# Designing a nanobody against an RNA 2',3'-cyclic phosphodiesterase

An arginine, two places along a strand from a glutamate, is the most distinctive residue of this site on the RNA 2',3'-cyclic phosphodiesterase of Desulfobacter. The site also takes in neighboring strands, a helix and a loop near the N-terminus. The binder is a 114-residue nanobody. Every structure and binding outcome here is a prediction, with no laboratory measurement behind it.

Target sequence: MDSEKKMKDNPTIRCFIAIILDERTKRQLSRVQAAIRSTGIHAGWPSAQNFHLTLKFLGNISVQTLPCIKTKLSEAVANKARFNITFNRLGVFPNARHPKVIWIGPDKINPEIVALHQDIDSNLNRCHPFVKEKRFSPHITLSRVRYYAKPGTLNKALNVKTDAIEIAVNQIHLIESRLYSSGAVHSSLFCAGLKSSRRLQPWGKS

Starting nanobody: QVQLVESGGGLVQAEGSLRLSCLVSGDTSGVFFMGWYRQAPGKQREFVARILQNGNTDYADSVRGRFTISKDNSKKTLYLQMGSLQPEDTAVYYCRLLEFHSYWGQGTQVTVSS

Structure prediction before any mutation:
């Protein structure tokens, strides 16, 4: 609640929680993006450096919340093993009638990323009452469609050939987003790693 | 334990320059940002400038273009180069470091005479 403290001391940071992709995965995504672009759809095209898998949007947050977020993010992943998720399906948000985003995502529910999202959401809610999203749909944005798209062009874009892409989930990041005239620039503030393998109980060593 | 010691304040004429320093001691490996705040008599403490862990900087609108924040990691020192100073810049300036908790220096007085 913004209660009209219009002071010059208002240092907020626009942030989200995400998985950052490796260079091989970014190259695979760039090929899919290029195929979509070749259909002639009028759109904005995120740079490959900005490809990411969002786990939770935080919006503008007070910098004083950052220590709590770091602690709760680390707690959310403390006992989670690393995993992969397969992305192989193109889709659109909010819907094909009013397309704003073309994305790539999984063709079936991945229980591990759903659980990760839920744990992040519940832990971060202890820091701040962030807006709870009704549905978590893991996806990577490839295109931001403009309102000029011709009807047949969208269908052609959604039907480009898409090879399966394996997304490694090894760590999660708090990302700051800054908007410039040239586009958004994303930069990690910190990260938390998932476990490299399931740990055996240590009590067997003496 | 982190400790912050400010220096470089003083009396300066309008349009003058000052450089504030903040010596940081202790472990800073978990720092989210370092920055400067100021408090004029009878006013709330206000943000001046900061450097985030990712290297990005921010400035209050009232100082943008006149002040420059920087750091020297080898000397563990945060700086505020203040130029084109005006009487309205008169305040106690505080160094801040945000890690697990917020750490504040004791402040250094800057007085800008007309």
């Amino acid at each position: 609640m913004d209660s009209e403290k219009k002071m010059k001391d208002n240092p907020t940071i626009r942030c989200f929680i995400a998985i950052i992709l490796d260079e091989r995965t970014k190259r695979q995504l760039s090929r899919v993006q290029a195929a979509i672009r070749s259909t002639g759809i009028h759109a904005g095209w995120p740079s490959a450096q900005n490809f990411h898998l969002t786990l939770k949007f935080l919006g503008n947050i007070s910098v004083q919340t950052l220590p709590c977020i770091k602690t709760k993010l680390s707690e959310a992943v403390a006992n989670k093993a690393r995993f992969n998720i397969t992305f192989n399906r193109l889709g659109v948000f909010p819907n094909a009638r009013h397309p704003k985003v073309i994305w790539i995502g999984p063709d079936k529910i991945n229980p591990e990323i759903v659980a990760l999202h839920q744990d992040i959401d519940s832990n971060l809610n202890r820091c701040h009452p962030f807006v709870k999203e009704k549905r978590f749909s893991p996806h990577i944005t490839l295109s931001r469609v403009r309102y000029y798209a011709k009807p047949g062009t969208l269908n052609k874009a959604l039907n480009v050939k898409t090879d399966a892409i394996e997304i490694a989930v090894n760590q999660i990041h708090l990302i700051e987003s800054r908007l410039y005239s040239s586009g958004a620039v994303h930069s990690s503030l910190f990260c938390a790693g998932l476990k490299s393998s399931r740990r055996l109980q240590p009590w067997g060593k003496s | 334990q982190v400790q912050l010691v400010e220096s470089g304040g003083g009396l300066v004429q309008a349009e003058g320059s000052l450089r504030l320093s903040c010596l940081v001691s202790g472990d800073t490996s978990g720092v989210f940002f370092m920055g400067w705040y100021r408090q004029a008599p009878g006013k709330q403490r206000e943000f001046v400038a900061r450097i985030l862990q990712n290297g990005n900087t921010d400035y209050a609108d009232s100082v943008r273009g006149r002040f420059t924040i920087s750091k020297d990691n080898s000397k563990k020192t945060l700086y505020l180069q203040m130029g084109s100073l005006q009487p309205e810049d008169t305040a106690v300036y505080y160094c801040r470091l945000l890690e697990f908790h917020s750490y504040w220096g004791q402040g250094t007085q800057v007085t800008v005479s007309s």

Residues are numbered sequentially along each chain, not by an antibody scheme. Every swap is in the binder, and each step is compared with the running best, initially the starting nanobody.

1. What happens when N56D and T57I add a negative charge and a branched hydrocarbon to CDR2, where neither old residue has a steady contact with the target? The pair is predicted to diminish binding, and the starting design stays. The variant has no reliable pose, so contacts cannot explain the result or divide it between the swaps.

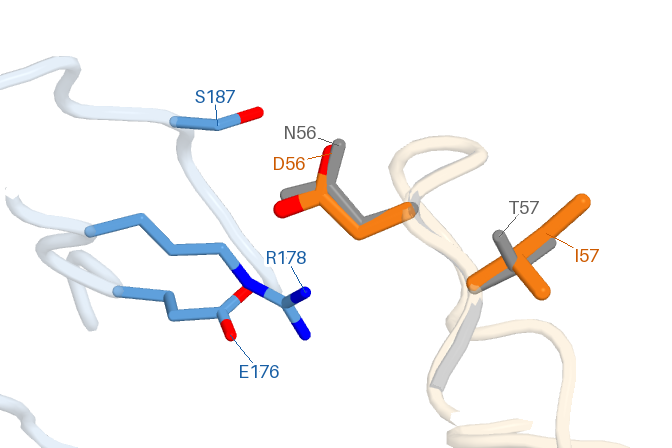
N56D and T57I laid onto the earlier pose near target E176, R178 and S187, with old side chains gray, new ones orange and target residues blue. Dashes in these pictures mark polar contacts in a single prediction; the text counts only contacts that most of the models share.

2. Binder L52 and N56, both in CDR2, lack a consistent hold on the target; how do the longer side chains of L52M and N56Q fare? They bring a predicted loss and are dropped. Each swap keeps the general chemistry of its position, but the model finds no convincing placement for the variant, leaving the cause open.

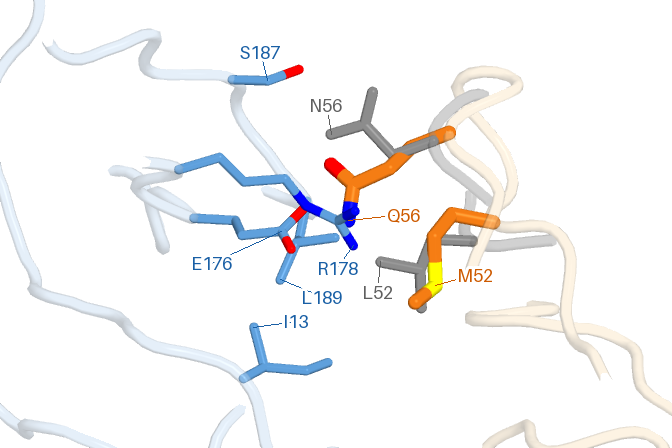
L52M and N56Q laid onto the earlier pose, with target I13, E176, R178, S187 and L189.

3. What does F100L do, replacing a CDR3 aromatic ring that makes no steady contact with a smaller aliphatic side chain? It is predicted to boost binding greatly and becomes the running best. L100 itself only grazes target P67, but the pose shifts. Binder Y37 now packs against target M7, binder L52 meets target L189, and binder R96 forms a salt bridge with target E4. Since the new contacts lie mostly elsewhere, the likely explanation is that the ring stood in the way of this arrangement.

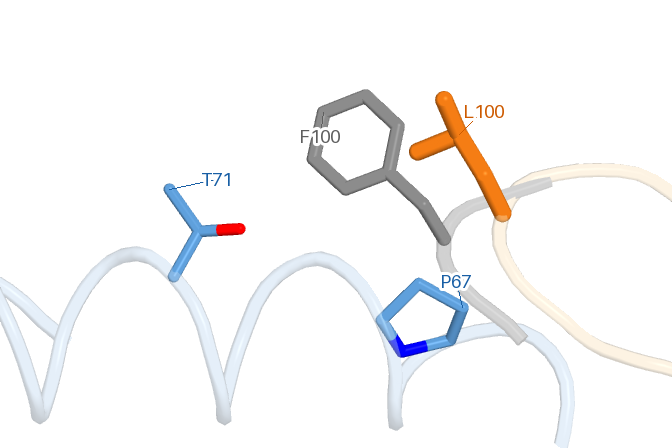
F100L beside target P67 and T71.

4. In CDR2, binder R50 hydrogen-bonds to the backbone of target P11 and rests against V63, while binder L100 brushes target P67; what follows from R50E with L100F? The result is a large predicted loss, and both are discarded. No dependable pose remains. Glutamate cannot donate the arginine's hydrogen bond, but step 3 suggests that restoring the phenylalanine could be enough to explain the loss.

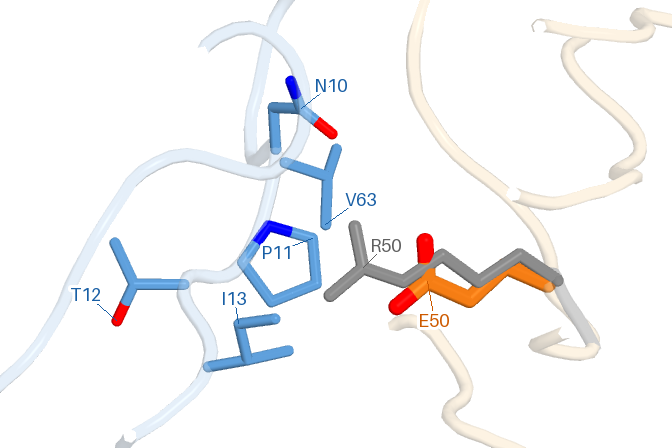
R50E laid onto the earlier pose, with target N10, P11, T12, I13 and V63.

5. How does the design respond to two shorter side chains, Q53S and E99A? Binder Q53 in CDR2 packs on target L189 and hydrogen-bonds to its backbone, while binder E99 in CDR3 makes only glancing contact with target P67. The pair is predicted to be helpful and joins the running best. S53 keeps the backbone bond without the packing, and A99 still skims P67. Serine may make that bond with less flexibility to give up, or removing an unpaired charge at 99 may help. The swaps are not tested separately.

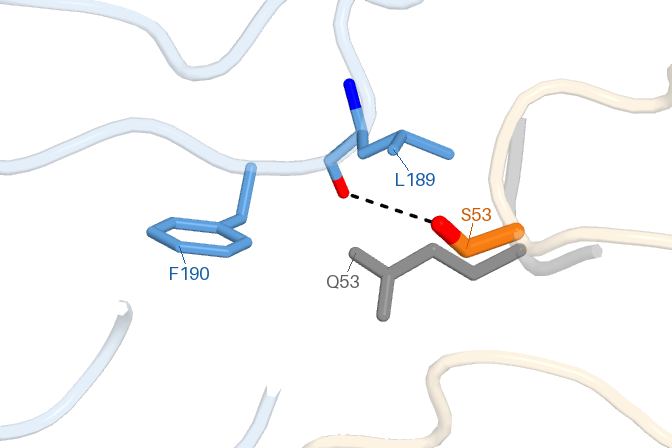
Q53S beside target L189 and F190.

6. Binder G30 in CDR1 lies at the edge of target K70, and binder S53 bonds to the backbone of target L189; what is the effect of G30R and S53I? Together they are predicted to be harmless, with no real gain, so the running best stays. The nanobody adopts a different pose, in which R30 has no steady partner and I53 packs against target P111. Isoleucine has no side-chain hydrogen bond to offer, and the new placement may compensate. The tie therefore says little about how either swap suits the earlier pose.

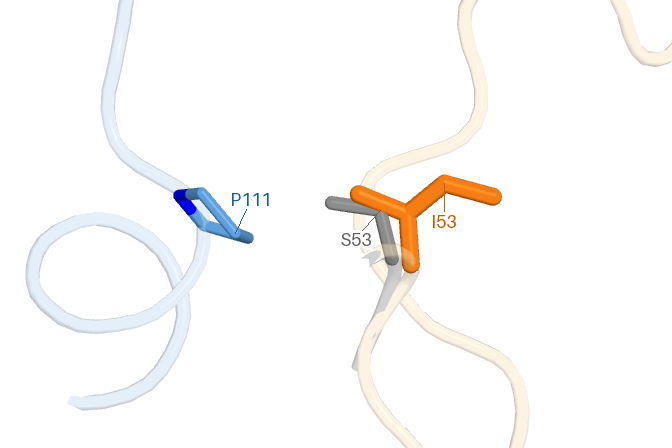
S53I near target P111, with the old binder laid onto the new pose.

7. What comes of L52I and N54P in CDR2? Binder L52 lies against target L189, and binder N54 hydrogen-bonds to target E176 while packing on S187 and L189. The swaps are predicted to diminish binding sharply and are not kept. The variant cannot be placed with confidence. Proline removes the amide that bonds to the glutamate and constrains the loop, while isoleucine branches closer to the backbone than leucine. Either could disturb the fit against the target's strands.

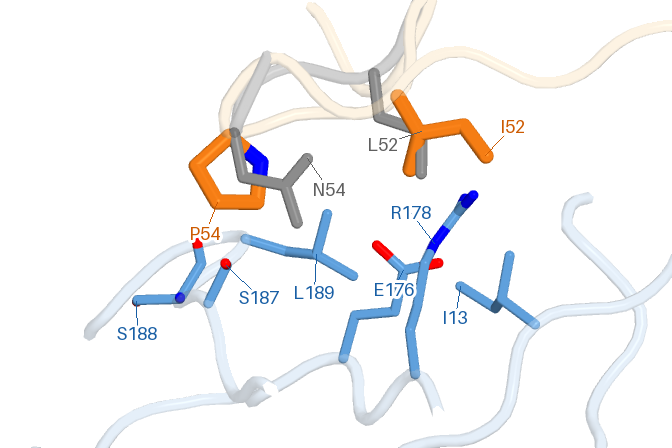
L52I and N54P laid onto the earlier pose, with target I13, E176, R178 and S187 to L189.

8. Binder F33 in CDR1 packs on target V63, and binder N54 sits against target E176, S187 and L189; how do F33L and N54R compare? They are predicted to be very harmful, and the running best is unchanged. There is no trustworthy pose. Arginine could in principle pair with E176, but it may be too long for the space asparagine occupies. The smaller leucine may also cover V63 less well.

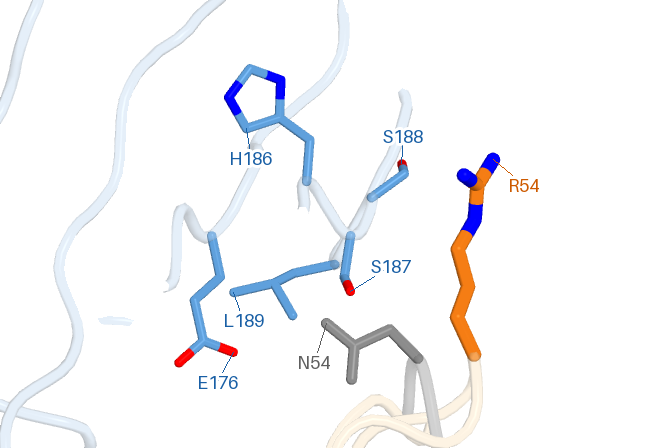
N54R with target E176, H186, S187, S188 and L189.

9. What does L100V alone do to a CDR3 position that just reaches target P67? Predicted binding is essentially unchanged, and leucine is retained. V100 touches P67 just as lightly, and binder Q44 picks up a hydrogen bond to the backbone of target K6 without a net benefit. Together with step 3, this suggests that position 100 accepts modest aliphatic side chains and contributes little through direct packing.

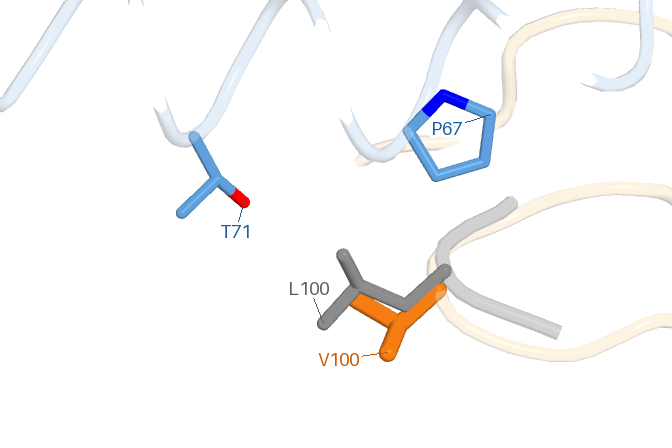
L100V beside target P67 and T71.

10. Binder N56 now hydrogen-bonds to target E176 and packs against R178, while L100 remains at the fringe of target P67; what happens with N56S and L100F? A large predicted loss follows, and neither is carried forward. The model settles on no clear pose. Serine may be too short to reach E176, but the phenylalanine at 100 is already a known liability in these predictions, so this step cannot judge serine on its own.

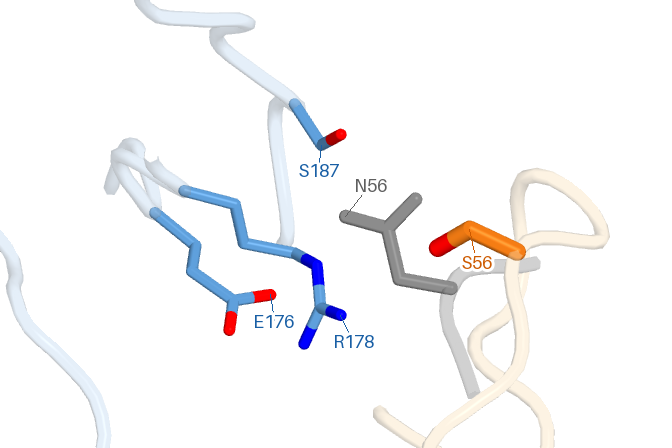
N56S with target E176, R178 and S187.

11. What about the chemically conservative pair N56Q and L98I? Binder N56 contacts target E176 and R178, and binder L98 in CDR3 packs on V63 and P67 of the target's helix. The pair is predicted to diminish binding greatly and is set aside. No secure pose is found. Glutamine moves the amide one carbon farther out and isoleucine moves the branch inward, so exact shape may matter at one or both positions.

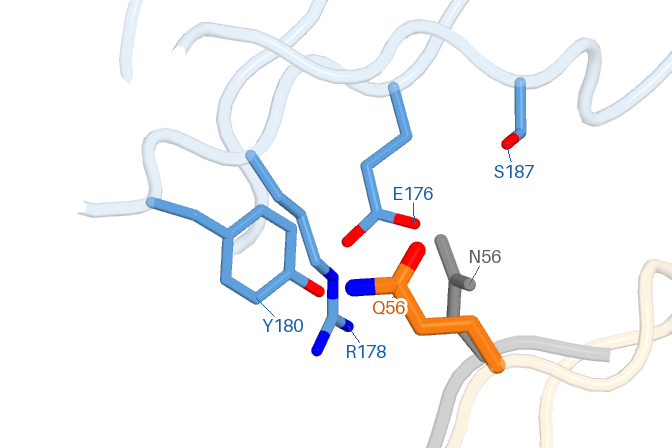
N56Q laid onto the earlier pose, with target E176, R178, Y180 and S187.

12. How do the larger residues of N54K and L98W fare, where binder N54 meets target E176, S187 and L189 and binder L98 meets target V63 and P67? They are predicted to be strongly harmful and are dropped. The variant has no well-defined placement. Tryptophan may crowd the helix, and lysine may overshoot E176. Proline, arginine and lysine at 54 all accompany large predicted losses, which points toward a need for a compact polar residue, although each comes with a second swap.

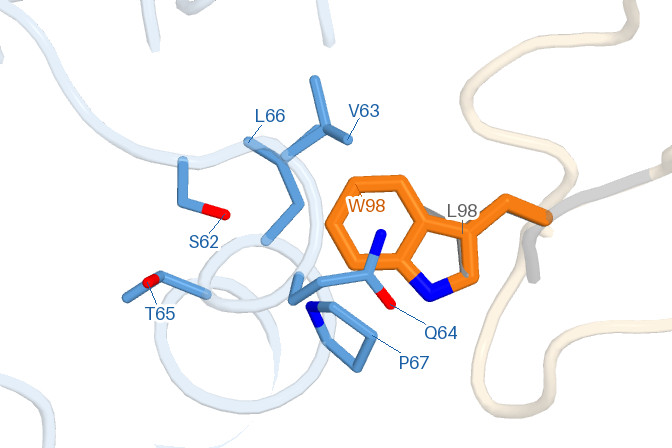
L98W laid onto the earlier pose, with target S62 to P67.

13. What do G30E and R50L do together? Binder G30 hardly reaches target K70. In the running best, binder R50 hydrogen-bonds to the backbones of target P11 and T12, packs on P11, and lies close to the like charge of target R178. The pair gives a predicted gain and becomes the running best. E30 packs against K70 and forms a salt bridge with it, L50 packs on target P11 and V63, and binder L52 adds contact with target I13. Binder E46 loses its packing on target K8, and binder D58 its salt bridge with target R178. The new charge pair, the nonpolar packing and the relief of repulsion plausibly outweigh what is lost, though their shares are unknown.

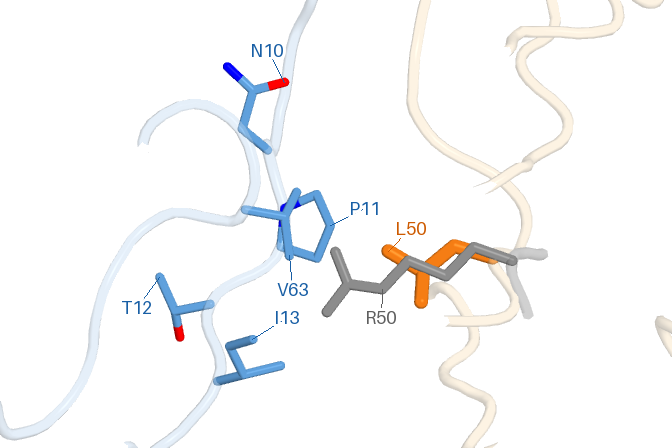
R50L with target N10, P11, T12, I13 and V63.

14. Binder T57 in CDR2 hydrogen-bonds through its backbone to target R178, and binder R96 in CDR3 lightly touches target M7 and Q64; what results from T57F and R96V? The predicted loss is large, so both are rejected, and no reliable pose emerges. The contacts do not readily explain this, since phenylalanine retains the backbone groups and R96 touches so little. One or both old residues may help maintain the shape of the nanobody's binding face.

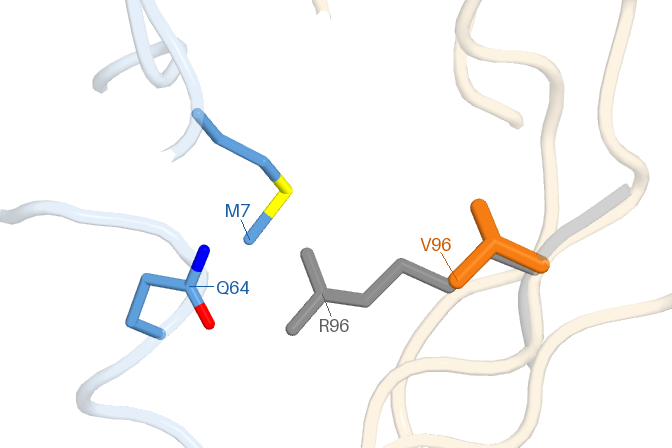
R96V laid onto the earlier pose, with target M7 and Q64.

15. What is the effect of E30N and S53L, given that binder E30 forms a salt bridge with target K70 and binder S53 bonds to the backbone of target L189? They are predicted to diminish binding, and the running best stands. N30 only brushes K70, and L53 only brushes L189. Losing the charge pair and the hydrogen bond probably accounts for the decline, with the leucine supplying little packing in return.

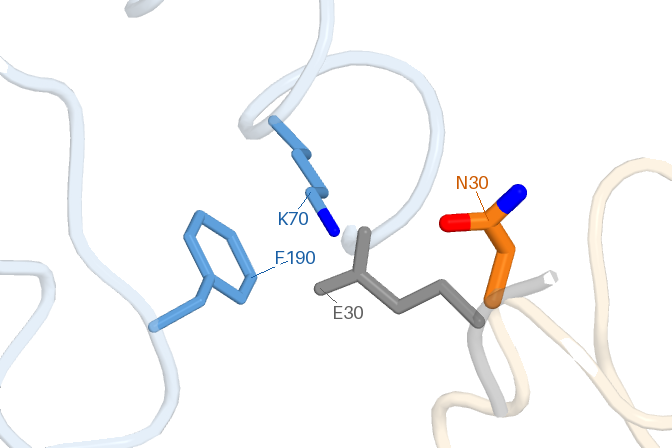
E30N with target K70 and F190.

The best design overall comes from step 13 and carries G30E, R50L, Q53S, E99A and F100L. It is predicted to bind far better than the start, and its interface is modelled with confidence.

Final nanobody: QVQLVESGGGLVQAEGSLRLSCLVSGDTSEVFFMGWYRQAPGKQREFVALILSNGNTDYADSVRGRFTISKDNSKKTLYLQMGSLQPEDTAVYYCRLLALHSYWGQGTQVTVSS

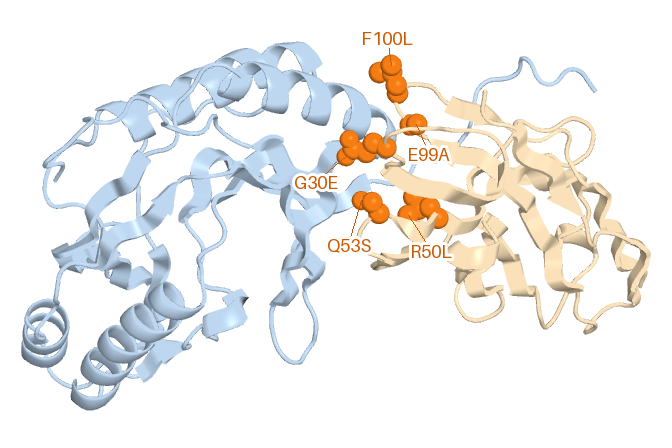
The final complex, with the target pale blue, the binder pale orange and side chains that differ from the start shown as orange spheres.

Along the target's strands, the predictions favor compact polar side chains in CDR2. Binder N54 and N56 both hydrogen-bond to target E176, S53 bonds to the backbone of target L189, and the backbone of T57 bonds to target R178. Beside them, leucines suit binder positions 50 and 52, with L50 covering target P11 and V63 and L52 covering target I13 and L189.

At the target's helix, they favor nonpolar packing with an acidic residue at the edge. Binder F32 lies against target L66, P67, K70 and the nearby F190, binder F33 against target V63, and binder L98 against target P67, while binder E30 pairs with target K70. The framework takes part too, with binder Y37, R45 and W104 around target M7 and binder F47 on target P11. These framework residues and F32 are never swapped, so their roles rest on modelled contacts alone.

The clearest thing to avoid is phenylalanine at binder position 100, where leucine or valine is predicted to do much better. On the weaker evidence of paired swaps, the predictions also disfavor proline or long basic residues at 54, replacing N56, reshaping L98, changing T57 and R96 together, and giving up both the acid at 30 and the hydroxyl at 53.